Biochemist: The target is a DUF3010 family protein from Saprospirales, with the sequence MKVCGIDLKGNDAVLVCLEGNIDDHHLIIEEVRKIKLGDALDQKSVIEFSENIKSFLEENEFDAVGIKARATKGRFAGGSVSFKMEGIIQTSSAAVEVIHAATIKAALKSLDTSAISSQIKAYQSDAYLAAAYLLKPKK

The starting minibinder is GGERLIKLMAEYPEVIREKRDSYSEKEIEEALENRKEIVDDVIYMLDQGDMTLEEAESKFEELIERLRQ

Structure prediction before any mutation:
């Protein structure tokens, strides 16, 4: 199974791509760690991000794509560029799921992350967990 | 340096907790979770060179000021 996990941080879609199953998987496409939304207020930047992320997801033929959900912040929330990126990614032809952080954490309590974590940047850790979640058998 | 930013990052959750008399426990818990994402984004942007130290400090000063209004 070939999956892409996405964590939306700052102005970046941070990526980890895996092939295998939950018990035996490895990194693929490890040279692509993130796709940047430049200026979120600039139409050209938004179009470029849309084209880049959609082409990446569609051309690599992932079986599933998972985005770690950003919390919708109640009374004290600031605006978030991440929801703009989330919406754009959801319009790709790839099979995209938005996954609550608590769901990912609960599903992966026993996962040993050490092998993959040693091969990625620290900022990719949550993208890896989203990808690993997708490798778990569905009911 | 980064000392002032560390102080602001430590202050922000305390200012949120001071609002428990004005907001529900659930609203306070959500705000504390939201602040973790804000802190993570700022650290990430500093590490990537997408934000200056001064911009990060201003962001937390504004967040704290907004709560104190």
């Amino acid at each position: 199974m070939k999956v892409c996990g996405i964590d939306l941080k700052g102005n970046d879609a941070v990526l980890v791509c895996l092939e295998g199953n939950i018990d035996d998987h490895h990194l693929i496409i490890e040279e692509v760690r993130k796709i940047k939304l430049g200026d979120a207020l600039d139409q050209k930047s938004v179009i470029e991000f849309s084209e880049n992320i959609k082409s990446f997801l569609e051309e690599n033929e992932f079986d599933a794509v998972g985005i770690k959900a950003r919390a919708t912040k109640g009374r004290f929330a600031g605006g978030s560029v991440s929801f703009k990126m989330e919406g754009i990614i959801q319009t790709s032809s790839a099979a995209v799921e938005v996954i609550h952080a608590a769901t990912i954490k609960a599903a992966l309590k026993s996962l040993d992350t050490s092998a993959i974590s040693s091969q990625i940047k620290a900022y990719q850790s949550d993208a890896y967990l989203a990808a690993a979640y997708l490798l778990k058998p569905k009911k | 340096g980064g000392e002032r930013l560390i102080k602001l990052m430590a202050e922000y959750p305390e200012v949120i907790r001071e609002k428990r008399d004005s907001y529900s426990e659930k609203e306070i818990e959500e705000a504390l979770e939201n602040r973790k994402e804000i802190v993570d984004d700022v650290i990430y942007m500093l590490d990537q060179g997408d934000m200056t130290l001064e911009e990060a400090e201003s962001k937390f000063e504004e967040l704290i000021e907004r709560l104190r209004q």

Structural biologist: All the structures here, and all the gains and losses in affinity, are computed estimates rather than measurements.

Biochemist: What does Glu27→Arg + Leu67→Ala do to the binder?

Structural biologist: Glu27, in helix 2, forms a salt bridge with target Arg75, and Leu67, in helix 3, rests against target Phe76. Predicted affinity is lower for this mutant. Neither new residue keeps a steady contact. Charge reversal and lost hydrophobic surface could each be responsible. The starting design remains the template, the best design so far and the one on which mutants are built.

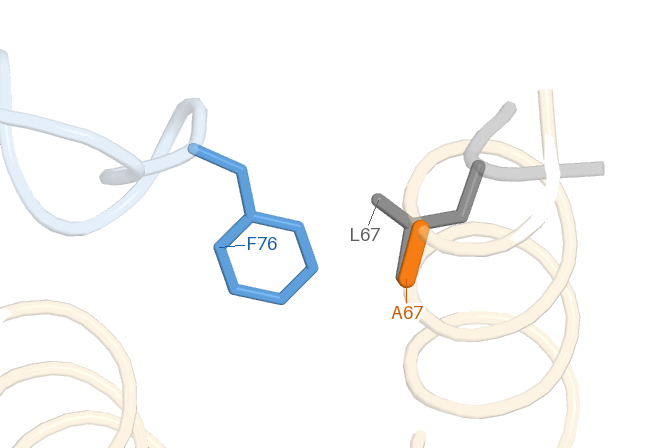
Leu67→Ala beside target Phe76, with the old side chain gray, the new one orange and the target blue. Each close-up shows one of several predicted models, with close polar atoms joined by dashes; a bond that most other predictions lack is treated as absent in the text.

Biochemist: What about Asn34→Tyr + Asp41→Ala?

Structural biologist: Both sit in helix 2, where Asn34 grazes target Ala71, Lys73, Gly74 and Ala77, and Asp41 pairs with target Arg70. The mutant comes out far behind in the prediction, with no reliable binding pose. The lost charge or the added bulk might explain it.

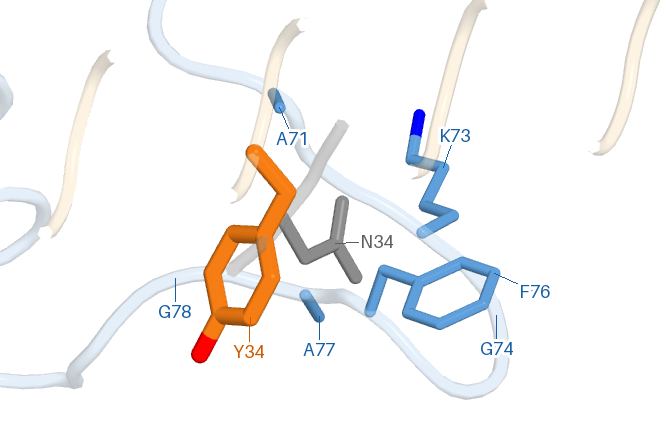
Asn34→Tyr among target Ala71, Lys73, Gly74, Phe76 and Ala77.

Biochemist: And Ile28→Trp + Leu67→Met?

Structural biologist: Ile28, in helix 2, only brushes target Phe76, while Leu67 lies against it. This pair comes out ahead in the prediction and becomes the template. Trp28 has no steady contact, but Met67 touches both Arg75 and Phe76 of the target, and binder Ile16 joins it at the ring. Flexible methionine may fit this target loop better, though this mutant alone cannot assign the credit.

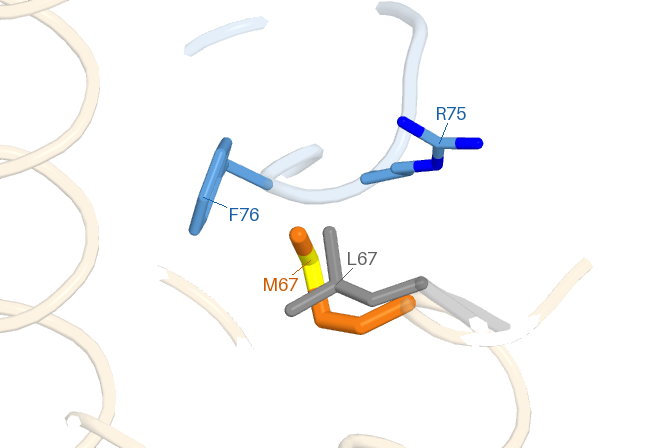
Leu67→Met by target Arg75 and Phe76, with the old binder laid onto the new pose.

Biochemist: How does Met67→Arg fare?

Structural biologist: It replaces the methionine lying against target Arg75 and Phe76, and predicted affinity is lower. Arg67 finds no lasting partner, and binder Ile16 and Ala31 lose their contacts with the ring. A positive side chain probably suits neither that hydrophobic cluster nor the target's neighboring arginine.

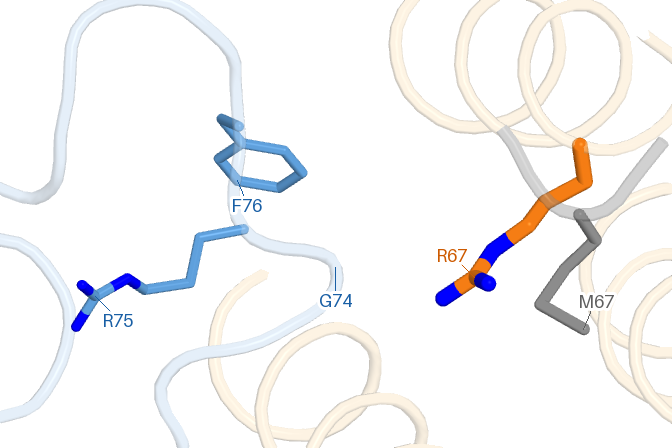
Met67→Arg near target Gly74, Arg75 and Phe76.

Biochemist: What happens with Ala31→Thr + Asp41→Lys?

Structural biologist: In the template, Ala31 of helix 2 touches target Phe76, and Asp41 bridges target Lys9 and Arg70. Predicted affinity is much lower, and the binder cannot be placed with confidence. Lysine would face two positive side chains, so repulsion is plausible, although the branched threonine may also crowd the ring.

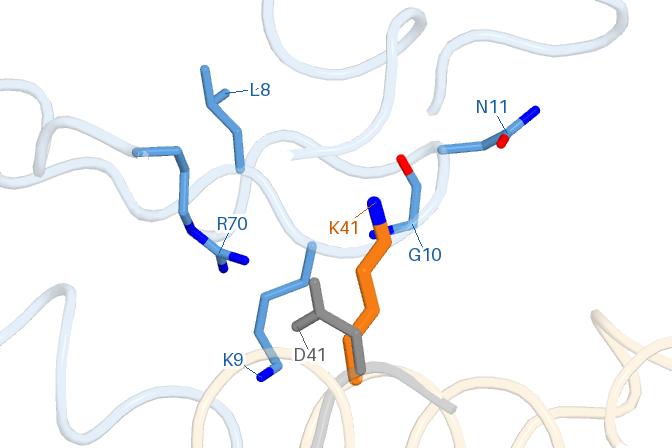
Asp41→Lys near target Lys9 and Arg70, with the mutant laid onto the earlier design's pose.

Biochemist: What about the reversal Met67→Leu, keeping Trp28?

Structural biologist: Met67 spans target Arg75 and Phe76, and reverting it puts the mutant behind in the prediction. Leucine reaches only the phenylalanine, and binder Asp41 loses its bridge to target Lys9. This isolates a benefit from methionine, perhaps because its longer, unbranched chain can meet both loop residues.

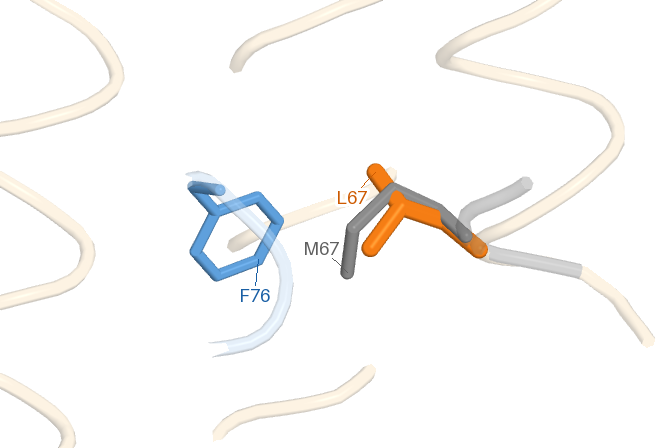
Met67→Leu beside target Phe76, with the old binder laid onto the new pose.

Biochemist: What does Glu37→Asp do?

Structural biologist: Glu37, in helix 2, lies along target Lys68 and Arg70, forming a salt bridge with the lysine. Predicted affinity is higher with aspartate, so this is the new template. Asp37 keeps the bridge and the arginine contact, despite sitting near negatively charged target Asp126, and binder Arg35 now meets target Phe76. The shorter acid may let the helix settle more favorably.

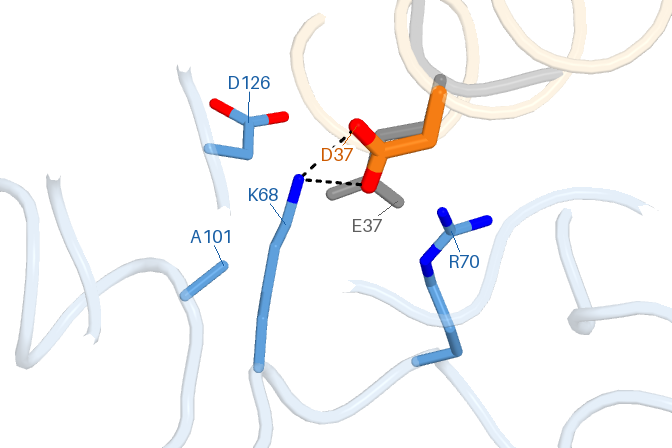
Glu37→Asp among target Lys68, Arg70, Ala101 and Asp126.

Biochemist: And Tyr23→Leu?

Structural biologist: Tyr23, in the loop after helix 1, makes only glancing contact with target Arg75 and Phe76. The mutant falls behind in the prediction. Leu23 has no steady contact, binder Arg35 and Ile38 leave target Phe76, and binder Glu33 loses its bridge to target Lys105. The tyrosine may help position the binder despite touching so little.

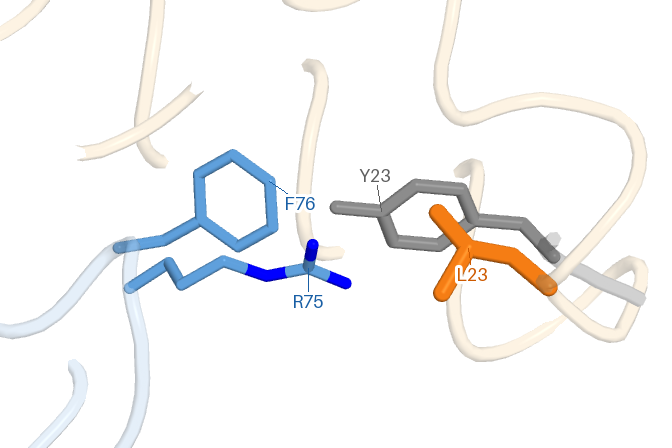
Tyr23→Leu near target Arg75 and Phe76.

Biochemist: How about Arg35→Phe + Asp37→Glu?

Structural biologist: Arg35, in helix 2, leans on target Phe76, while Asp37 pairs with target Lys68 and touches Arg70. Predicted affinity is far lower. Phe35 makes no steady contact, Glu37 turns to target Arg70 and the Ala71 backbone, and the bridges to target Lys9 and Lys105 disappear. Either substitution could be shifting helix 2.

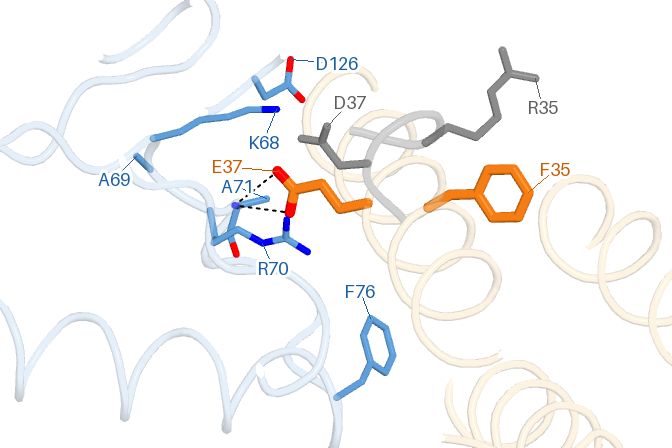
Arg35→Phe + Asp37→Glu with target Lys68, Arg70, Ala71 and Phe76.

Biochemist: What comes of Ile38→Met + Tyr44→Asp?

Structural biologist: Both are in helix 2. Ile38 contacts target Phe76, and Tyr44 lies across target Lys9, Asp12 and Tyr123, hydrogen bonding to the aspartate. The prediction puts this mutant far behind and yields no trustworthy pose. Replacing a broad ring with an acid beside target Asp12 looks costly, but Met38 may contribute too.

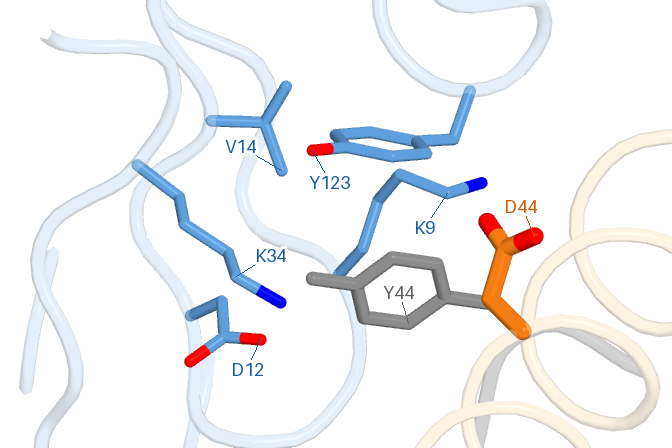
Tyr44→Asp near target Lys9, Asp12 and Tyr123, with the mutant laid onto the earlier design's pose.

Biochemist: And Ala31→Gly + Arg35→Ala?

Structural biologist: Both old side chains rest on target Phe76. The mutant comes out ahead in the prediction and becomes the template. Gly31 hardly reaches the ring, while Ala35 still contacts it. New hydrogen bonds link binder Tyr23 and the Met67 backbone to target Arg75, and binder Arg66 to the backbone of target Ala77. Smaller residues may let the target loop nestle closer, though their separate shares are unknown.

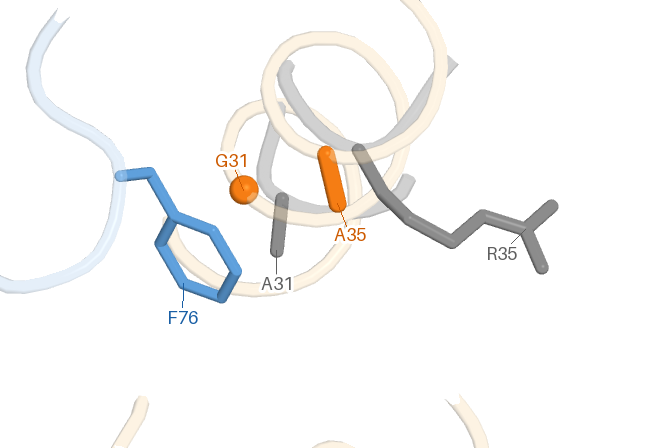
Ala31→Gly + Arg35→Ala around target Phe76.

Biochemist: What does Asp41→Tyr do?

Structural biologist: Asp41 forms salt bridges with target Lys9 and Arg70. With tyrosine, predicted affinity is much lower, and no dependable pose emerges. A large neutral ring presumably cannot stand in for a compact acid between those positive charges.

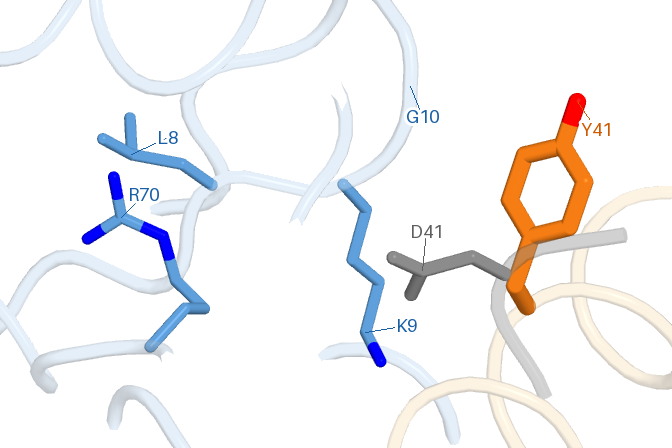
Asp41→Tyr by target Leu8, Lys9, Gly10 and Arg70.

Biochemist: How does Tyr12→Trp + Gly31→Tyr fare?

Structural biologist: Tyr12, in helix 1, and Gly31 both just skim target Phe76. This mutant lands far behind in the prediction. Trp12 has no steady contact, and although Tyr31 meets the target's ring, binder Ile16 and Tyr23 lose it. Bulk at position 31 may displace those partners, but the tryptophan cannot be ruled out.

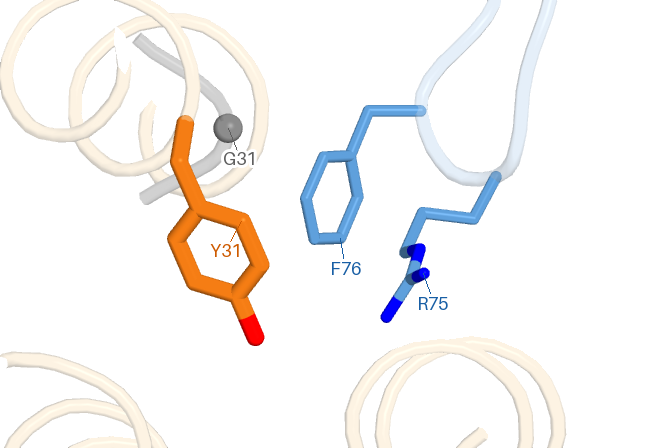
Gly31→Tyr beside target Arg75 and Phe76.

Biochemist: What about Glu30→Leu + Gln48→Asp?

Structural biologist: On helix 2, Glu30 grazes target Ala102, and Gln48 hydrogen bonds to target Lys34. Predicted affinity is far lower. Leu30 holds no contact, while Asp48 bridges target Lys34 and Lys36 but sits near target Asp12. That repulsion might outweigh the new bridges, or losing Glu30 might matter; the contacts do not settle it.

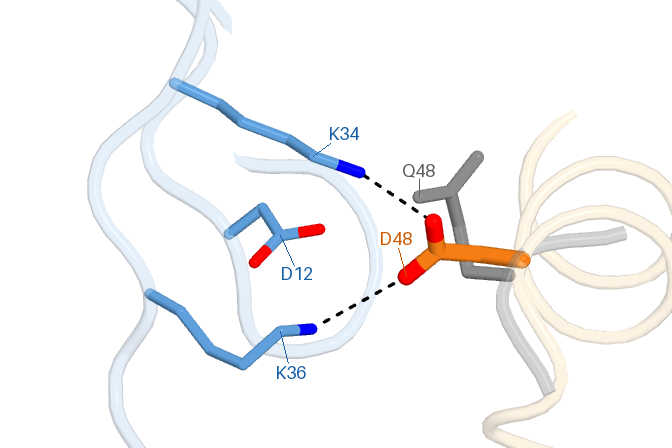
Gln48→Asp among target Asp12, Lys34 and Lys36.

Biochemist: And Asp41→Leu?

Structural biologist: This replaces the acid between target Lys9 and Arg70 with a nonpolar residue of similar shape. It comes out far behind in the prediction. Leu41 touches the lysine but can form neither salt bridge, and hydrogen bonds from binder Tyr23 and Arg66 to target Arg75 vanish. Together with the tyrosine mutant, this suggests that charge matters here beyond size.

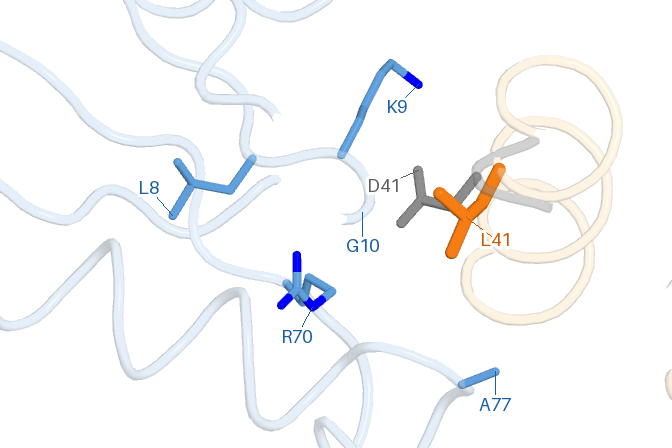
Asp41→Leu near target Lys9, Gly10 and Arg70.

Biochemist: What happens with Gly31→Ala + Asp37→Glu?

Structural biologist: Gly31 scarcely contacts target Phe76, and Asp37 pairs with target Lys68 near Asp126. Predicted affinity is much lower. Ala31 now touches the ring and Glu37 keeps the same partners, but binder Tyr23 loses target Arg75 and Phe76. Slightly larger side chains may disturb a close fit, though neither is tested alone on this template.

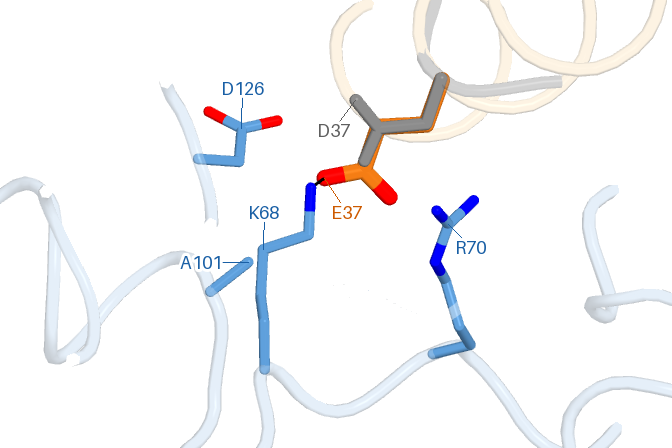
Asp37→Glu among target Lys68, Arg70, Ala101 and Asp126.

Biochemist: What does Ala35→Phe do?

Structural biologist: Ala35 sits against target Phe76. The prediction places the mutant far behind. Phe35 only brushes that ring, which gains binder Tyr12 but loses Tyr23, and binder Arg66 gives up its hydrogen bond to target Ala77. Since flexible arginine could contact the ring from here, rigid bulk may be the problem.

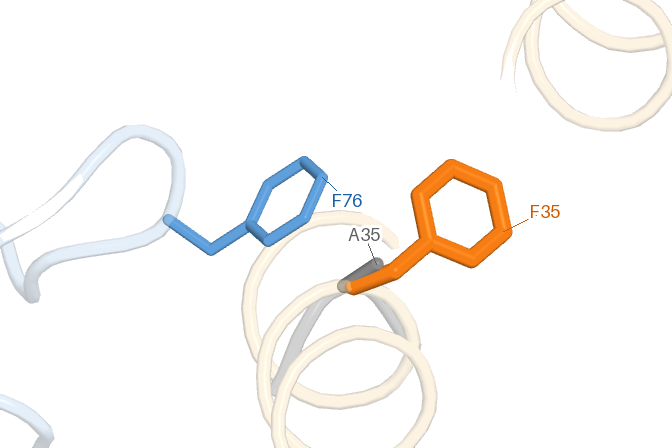
Ala35→Phe beside target Phe76.

Biochemist: And Met67→Leu on the present template?

Structural biologist: Met67 lies against target Arg75 and Phe76, and its backbone hydrogen bonds to the arginine. Predicted affinity is far lower. Leu67 has no steady contact, and binder Tyr23, Arg66 and Gln69 lose hydrogen bonds to the target loop. The penalty is larger than before, possibly because more of the interface now depends on methionine.

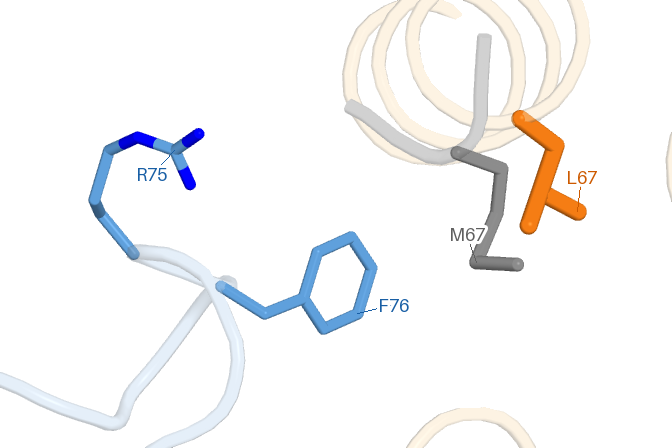
Met67→Leu by target Arg75 and Phe76.

Biochemist: Which design is best overall?

Structural biologist: The template carrying Ile28→Trp + Ala31→Gly + Arg35→Ala + Glu37→Asp + Leu67→Met comes out far ahead of the start in the prediction, with a confidently modelled interface. Its sequence is GGERLIKLMAEYPEVIREKRDSYSEKEWEEGLENAKDIVDDVIYMLDQGDMTLEEAESKFEELIERMRQ

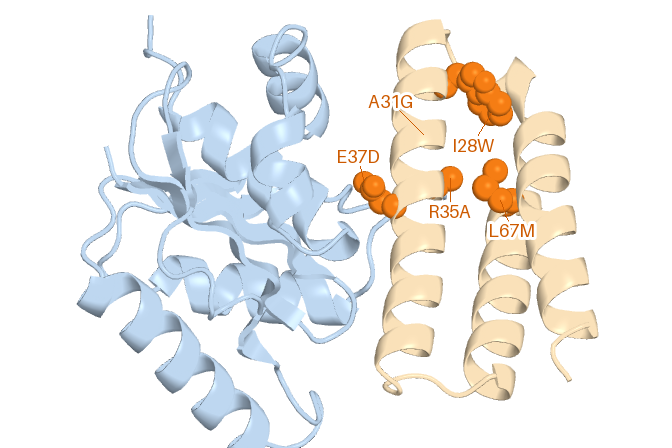
The whole final complex, with the target pale blue, the binder pale orange and side chains that differ from the start as orange spheres.

Biochemist: So what does this target want from a binder?

Structural biologist: The predictions favor a pocket around target Phe76, lined by binder Ile16, Tyr23, Asn34, Ala35, Ile38 and Met67, with hydrogen bonds to the adjacent target Arg75 and Ala77. They prefer methionine to leucine or arginine at binder position 67, tyrosine to leucine at 23, and small residues together at 31 and 35. Trp28 is carried along without evidence of its own benefit.

They also favor short acids facing the target's positive charges: Asp41 between target Lys9 and Arg70, and Asp37 beside target Lys68. Farther along helix 2, the best design keeps aromatic Tyr44 over target Lys9, Asp12 and Tyr123, and neutral, polar Gln48 at target Lys34, although the evidence for both comes from double mutants.

The predictions argue against removing the negative charge at binder position 41, lengthening the acid at 37, or placing an aromatic ring at 35 and probably 31. Around target Phe76, they favor leaving room over adding bulk.